Nanobody variants against ribonuclease P protein component 4

The target is ribonuclease P protein component 4: MVETRKQSRNAKPRKRKYSKKSDDHIKIAKERINKLFGEAELIFNSDSSLSNRYVELARKIAMKFKVRIDSSFRRRFCKHCYKYLIPGKNLRVRVDSGKVIYYCLECKKFWRMPVGNKFKNKK

Starting nanobody, numbered sequentially rather than by an antibody scheme: EVQLLESGGGLVQPGGSLRLSCAASGFTISDYDMSWVRQAPGKGPEWVSGISVRYNYPYYADSVQGRFTISRDNSKNTLYLQMNSLRAEDTAVYYCARYESRDYGTIFVSGAEDSRGQGTLVTVSS

Folding the sequences together gives this model.
């Protein structure tokens, strides 16, 4: 039995002073961020600098609307130089003792991330 | 029912080559991130190579980069690992593993697979 995950499960709706428009703006912001990362991936081989511009725009949207960029998208750009990264092209990825080590070939810095607990709500 | 069946292991001299196969049933191999994981005697599992469905791109552990080639044949629903220039330290049981296709980061992590086979033994010895 498999159930898909949704981000909407992370919070109860606010009631009182919050407005439905505020929640709609956050939803729209998240949709725009999602589209920008999709576009960044599609154009990377043709124009990697445009991919980097799309990351910049997504980060600006996230800051403006105070939304967190999803972890799957955060893995797609360097946390130090913010360039778009594709594993095997400008990002080297290694696995050591249950942790993933990322090395950005653009700025030559690395970071480590634990594998998430995606299996907790896997189905 | 998901099944993964590895084959192609055996005894080979250092410098030799082997091609491992992993026949998949119960799912379409091109829909999932797939990898090879190995476990040497007395050691923990080690991720060897993977292929991402999102990028259709192969990845390799540093220890095998340039010597091993992962590939798949979608018409046969089979994953392969071509192993060249084999060394004694490549001796291990090799497992084929399936991962959820929604998060490319997990294909690099042994123990994060949602399915794996029984394995095939590769012995590299003089």
């Amino acid at each position: 039995m498999v159930e898909t995950r949704k981000q909407s499960r992370n919070a109860k709706p606010r009631k009182r002073k919050y407005s439905k428009k505020s929640d709609d703006h956050i939803k729209i912001a998240k949709e725009r961020i999602n589209k920008l990362f999709g576009e960044a991936e599609l154009i990377f081989n043709s124009d990697s600098s445009l991919s980097n511009r799309y990351v910049e725009l997504a980060r600006k949207i996230a800051m403006k609307f105070k939304v967190r960029i999803d972890s799957s998208f955060r893995r797609r750009f360097c946390k130090h130089c913010y360039k778009y990264l594709i594993p095997g092209k400008n990002l080297r990825v290694r696995v050591d003792s249950g942790k993933v080590i990322y090395y950005c070939l653009e700025c030559k810095k690395f970071w480590r991330m634990p594998v998430g607990n995606k299996f907790k709500n896997k189905k | 029912e998901v099944q993964l069946l590895e084959s192609g292991g055996g005894l080979v001299q250092p410098g030799g080559s082997l091609r491992l196969s992993c026949a998949a049933s119960g799912f379409t191999i091109s829909d999932y991130d797939m990898s090879w994981v190995r476990q040497a005697p007395g050691k923990g599992p080690e991720w060897v190579s993977g292929i991402s469905v999102r990028y259709n791109y192969p990845y390799y552990a540093d220890s095998v980069q340039g010597r091993f080639t992962i590939s798949r044949d979608n018409s046969k629903n089979t994953l392969y690992l071509q192993m060249n220039s084999l060394r004694a330290e490549d001796t291990a049981v090799y497992y084929c593993a399936r991962y959820e296709s929604r998060d490319y980061g997990t294909i690099f992590v042994s123990g994060a697979e949602d399915s794996r086979g029984q394995g095939t033994l590769v012995t590299v010895s003089s």

All structures and outcomes here are computed rather than measured, and real binding may differ.

The binder bearing G105->A + S110->L is predicted to stick to the target far better than the starting design. Neither original CDR3 residue holds a steady contact. A105 now rests against target R75, while L110 lies against target V115, N117 and F119 and makes backbone hydrogen bonds with G116 and K118. The pose also shifts, bringing binder Y104 onto target Y102. Leucine plausibly suits the nonpolar valine and phenylalanine better than serine does, though the two mutations share the credit. This mutant becomes the working design.

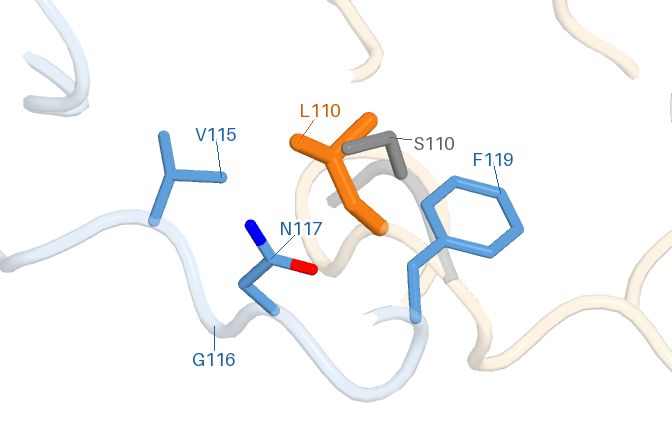
S110->L beside target V115, G116, N117 and F119, with the old binder laid onto the new pose, the old side chain gray, the new one orange and target residues blue. These views use one predicted model apiece and draw its polar contacts as dashes; the discussion ignores those that don't recur across predictions.

Given Y57->Q + L110->I, the model expects weaker binding than for the working design. In CDR2, glutamine keeps the tyrosine's contacts with target P87 and G88. I110, however, only grazes target N117 and K118, without the leucine's packing or backbone hydrogen bonds. Isoleucine branches next to the backbone, which may make it harder to fit against this target loop.

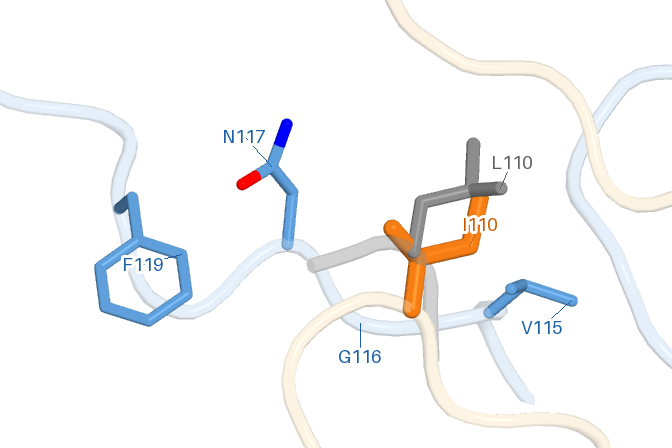
L110->I with target V115, G116, N117 and F119.

The predicted outcome of R54->E + E113->L for engagement of the target is a large loss. R54 in CDR2 forms a salt bridge with target E41, despite lying near target R76, and E113 in CDR3 only brushes target F119. The mutant cannot be placed reliably, so its contacts are unknown. Repulsion between the new glutamate and target E41 is a reasonable guess at the cause.

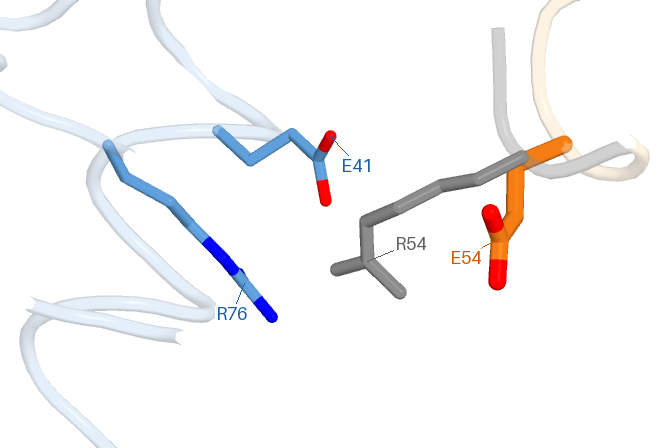
R54->E near target E41 and R76, with the mutant laid onto the working design's pose.

The binder bearing V109->Y + L110->I is expected to hold the target less well than the working design. In CDR3, V109 touches target G116, and the larger tyrosine reaches target V115 and F119 instead. Those are two of binder L110's partners, and I110 is left skimming target V115 and G116. The added ring apparently does not make up for the leucine's lost packing and backbone pairing.

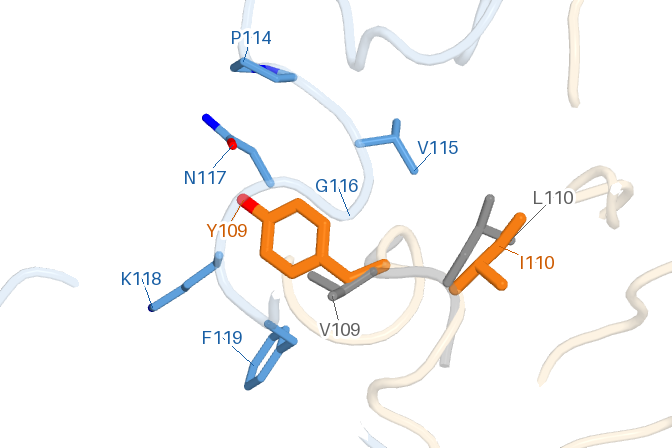
V109->Y + L110->I along the target stretch from P114 to F119.

Given E113->A + S115->N, the model expects improved binding. The direct contacts are faint: A113 brushes target F119 as the glutamate did, and N115 just reaches target K122, whereas the serine had no steady partner. Elsewhere, binder V37, Y95 and A97 close around target F119, while a few contacts go, including binder L110's backbone bond to target G116. Removing a charged side chain may help the aromatic ring settle against the nanobody. Both mutations are carried forward.

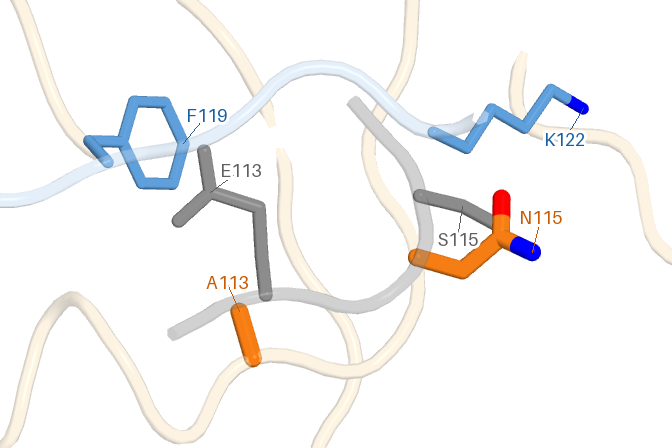
E113->A + S115->N with target F119 and K122.

For D103->Q + N115->E, the computed outcome is a large loss of engagement. D103 in CDR3 sits against target S72 and forms a salt bridge with R75, both helical residues, while binder N115 has only a glancing contact with target K122. The model finds no trustworthy arrangement for the mutant. Neutral glutamine cannot keep the salt bridge, a likely cost, although the new charge at binder position 115 may also matter.

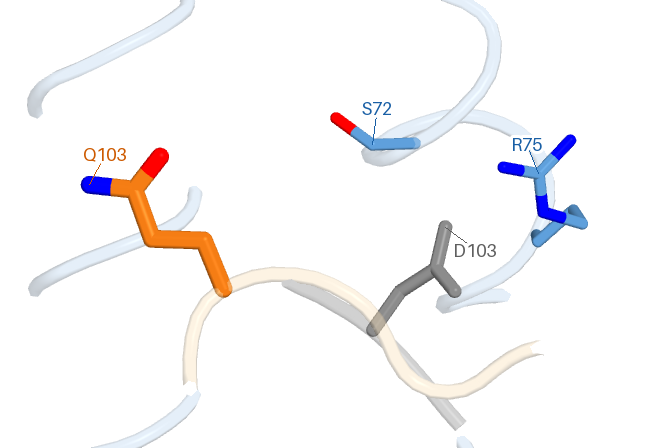
D103->Q near target S72 and R75, with the mutant superimposed on the working design's pose.

The binder bearing Y59->E + L110->R is predicted to stick far worse than the working design. Y59 in CDR2 lies against target P87 and V93, and binder L110 against target V115 and F119. Both mutations bring charge to largely nonpolar surfaces, where shedding water would be costly. That explanation rests on the old contacts alone, since the mutant's placement is uncertain.

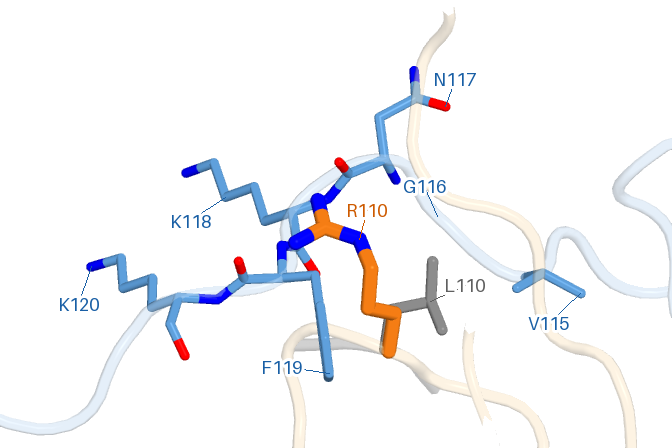
L110->R beside target V115 through K120, with the mutant laid onto the working design's pose.

With Y55->H + R102->A, the model expects diminished binding. Histidine in CDR2 preserves the tyrosine's hydrogen bond to target E41 and its contacts with target I86 and P87. In CDR3, R102 has a hydrogen bond through its backbone to target R76, and A102 has no lasting contact. Either that missing bond or the smaller ring at binder position 55 could account for the decline.

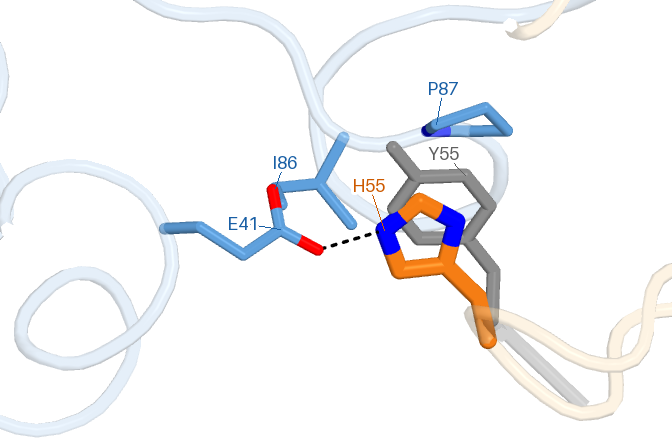
Y55->H with target E41, I86 and P87.

The modelled outcome of F108->M + G111->Y is a steep drop in engagement. F108 in CDR3 covers V93, V95 and V100 on the target's strands, and binder G111 pairs its backbone with that of target K118. No dependable structure emerges for the mutant. Flexible methionine may cover the valines less well than a flat ring, and tyrosine may crowd a spot where glycine lets the backbones meet.

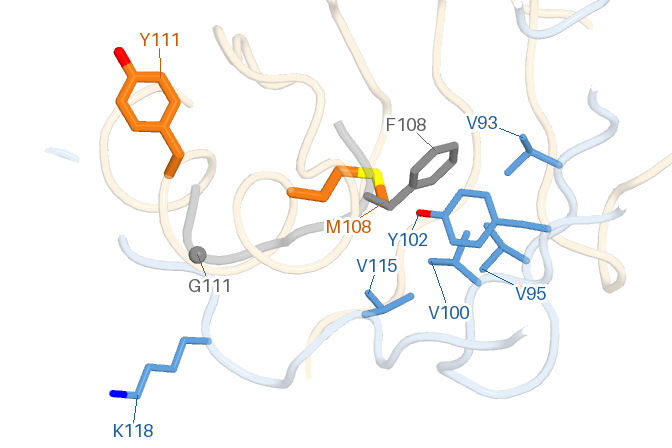
F108->M + G111->Y near target V93, V95, V100 and K118, overlaid on the working design's pose.

The binder bearing D103->Y + L110->Y is expected to hold the target far more weakly than the working design. Y103 gives up the salt bridge with target R75 and hardly reaches S72. Y110 still lies along the target loop, on G116, N117 and F119, but binder A97 loses its contact with target F119, and binder R116 its hydrogen bond to that residue's backbone. Both the missing charge pair and the disturbance around the loop may contribute.

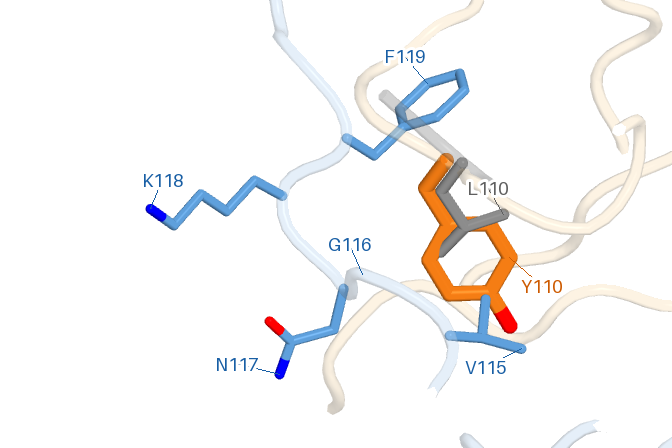
L110->Y with target V115 through F119.

Given Y59->I + V109->D, the model expects stronger binding. Y59 contacts target P87 and V93, whereas I59 sits on the target strand at V93 and R94. Nearby, binder Y57 gains packing against target V93 and a hydrogen bond to its backbone, although binder Y95 and A97 leave target F119. Binder position 109 is marginal before and after, grazing first target V115 and then G116. A closer fit of CDR2 to the strand may explain the gain, and both mutations enter the working design.

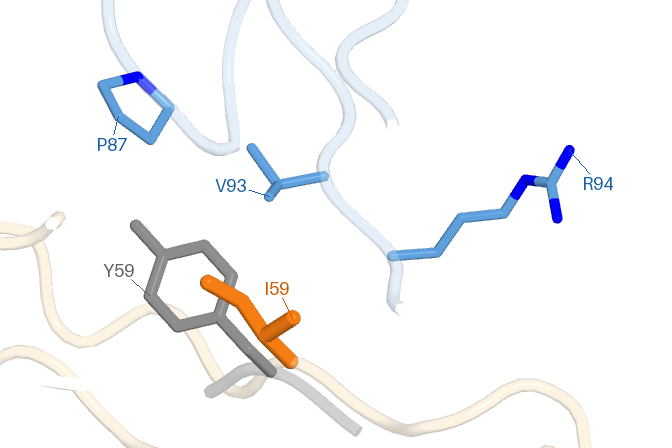
Y59->I with target P87, V93 and R94.

The predicted result of Y57->Q + G111->D is a large loss of engagement. Q57 keeps only target P87, dropping the tyrosine's contacts with G88 and V93 and its hydrogen bond. D111 touches target K118 and bonds to K122, but the glycine's backbone pairing with K118 is gone, as is that of binder Y60 with target V95. Renewed contacts around target F119 seem not to offset loosening at both the strand and the loop.

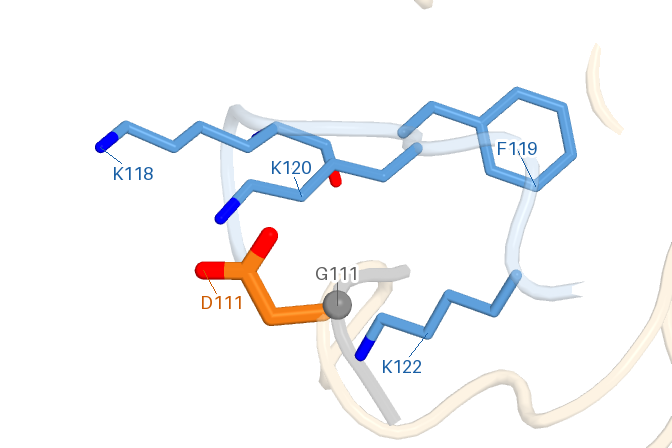
G111->D with target K118, F119, K120 and K122.

The binder bearing Y57->V + Y104->W is predicted to stick less well than the working design. Tryptophan in CDR3 keeps target P87 and Y102 and adds L91 and V93. The short V57 reaches only target G88 and has no hydroxyl to offer the backbone of V93, and binder Y55 stops packing against target E41. The losses in CDR2 may outweigh the wider reach of the larger ring.

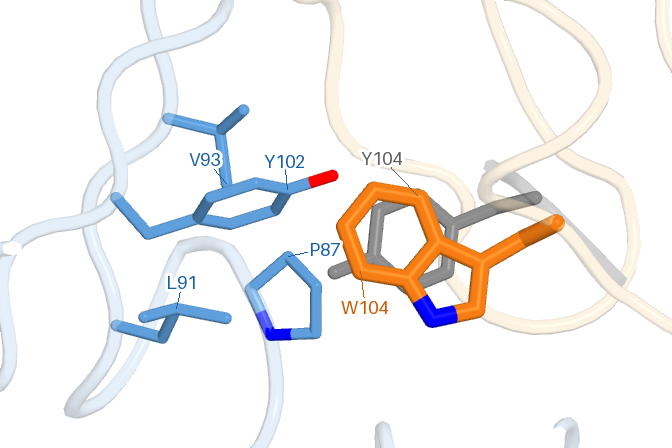
Y104->W with target P87, L91, V93 and Y102.

Given I59->Y + A113->V, the model expects greatly diminished binding. The restored tyrosine trades target R94 for P87 while keeping V93. Binder Y57 loses its hold on target V93, and binder Y60 its backbone bond with target V95. V113 contacts target F119 just as the alanine does, so the visible damage is along the strand, though the extra bulk of valine could also play a part.

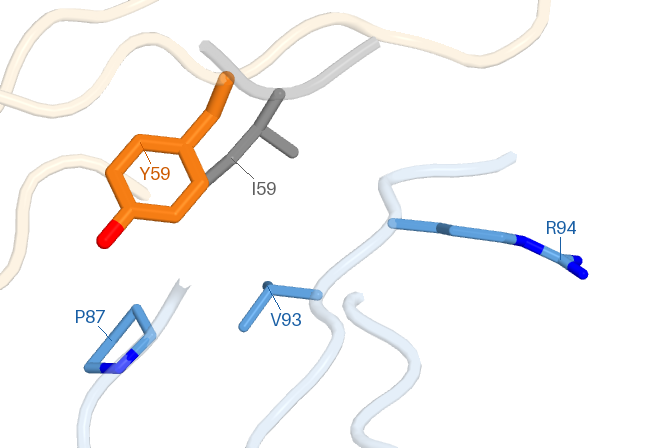
I59->Y with target P87, V93 and R94.

The computed outcome of I59->Y + D109->N is essentially no change in engagement. Y59 again lies on target P87 and V93, binder Y57 again lets go of V93, and N109 grazes target G116 like the aspartate. Tyrosine at 59 is thus tolerable here, which suggests that the previous mutant's large loss involves A113->V, alone or in combination. The working design keeps I59 and D109.

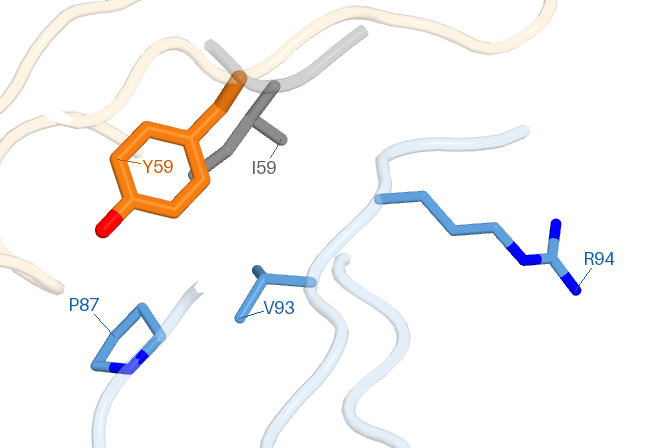
I59->Y beside target P87, V93 and R94.

The binder bearing Y55->F + D109->R is expected to stick about as well as the working design. Phenylalanine loses the contact and hydrogen bond with target E41 but stays on I86 and P87. R109 remains at the fringe of target G116 despite the reversed charge. Neither the hydroxyl at binder position 55 nor the acid at 109 appears essential, and the working design stays as it is.

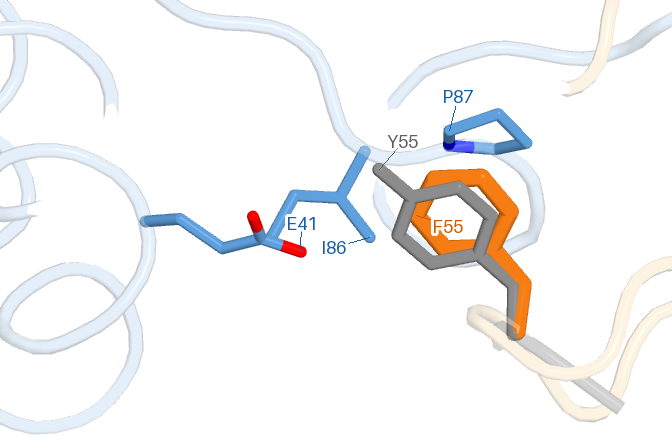
Y55->F with target E41, I86 and P87.

With Y55->F + I59->L, the model expects reduced binding. This time F55 touches only target P87. L59 keeps target V93 but not R94, and the backbone bond between binder Y60 and target V95 disappears. Since the previous mutant tolerates F55, leucine's different branching is the likelier cause, though it is not tested alone.

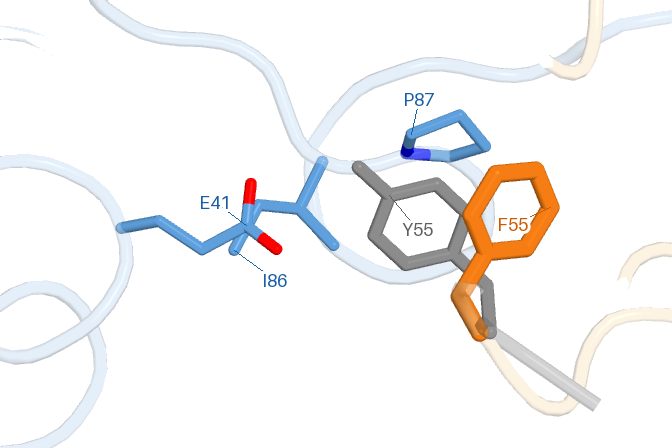
Y55->F beside target E41, I86 and P87.

The predicted outcome of Y55->R + F108->Y is a large loss of engagement. R55 forms a salt bridge with target E41 and keeps I86, but leaves P87. Y108 still covers target V93, V95 and V100, yet lacks the phenylalanine's backbone bond with target G116. Binder Y57 and I59 also lose target V93 and R94, respectively. A hydroxyl may be unwelcome among the valines, and a charge pair may be a poor substitute for a ring against proline.

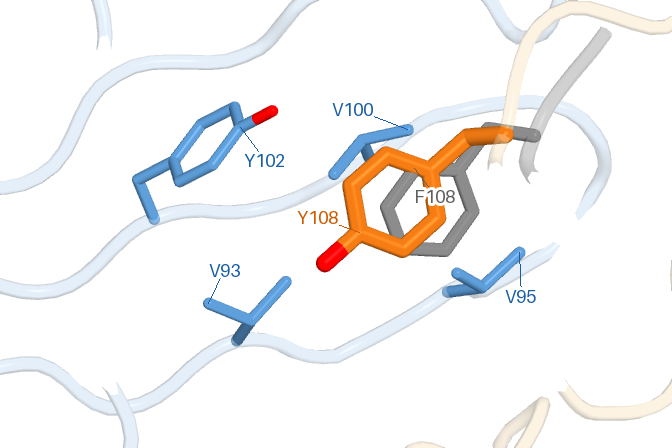
F108->Y with target V93, V95, V100 and Y102.

The best design overall carries Y59->I + G105->A + V109->D + S110->L + E113->A + S115->N. Its interface is modelled with confidence, and it is predicted to bind far better than the starting nanobody.

Its sequence is: EVQLLESGGGLVQPGGSLRLSCAASGFTISDYDMSWVRQAPGKGPEWVSGISVRYNYPIYADSVQGRFTISRDNSKNTLYLQMNSLRAEDTAVYYCARYESRDYATIFDLGAADNRGQGTLVTVSS

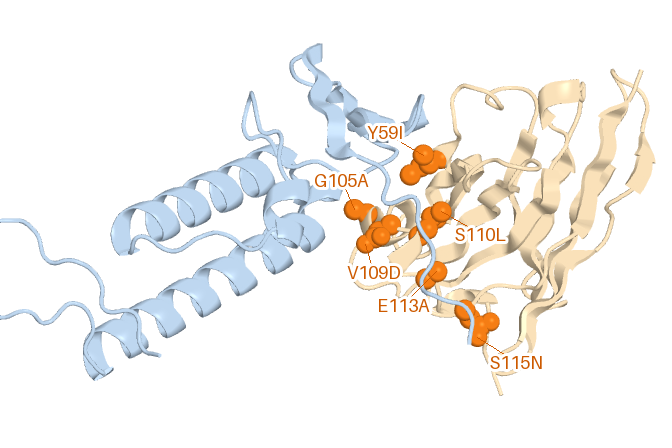
The whole final complex, with the target pale blue, the binder pale orange and side chains that differ from the start as orange spheres.

The predictions favor a binder that combines nonpolar packing with backbone hydrogen bonds along two target segments, the strand around V93 and V95 and the loop from V115 to F119. In CDR3, this means phenylalanine at 108 over the target's valines, leucine at 110 along the loop and glycine at 111 where the backbones pair. A small alanine at 113 joins framework V37 and P45 around target F119. Binder D103 supplies an acid for target R75, with A105 beside it and the ring of Y104 on target P87 and Y102.

In CDR2, the predictions favor arginine at 54 opposite target E41, an aromatic ring at 55 on target I86 and P87, and tyrosine at 57 reaching the backbone of target V93. Isoleucine at 59 fits the strand, though tyrosine can be tolerated, and framework W47, Y60 and D62 extend the interface along target R94 and V95. Binder position 109 appears to accept varied side chains.

Because every mutant changes two residues, the cautions are inferences. The predictions disfavor removing the charges that pair with target E41 and R75, putting charge on the nonpolar contacts at binder positions 59 and 110, shortening binder Y57, and adding bulk at 111 or 113. Even close substitutes, such as isoleucine for binder L110 or tyrosine for F108, appear only in mutants expected to bind more weakly.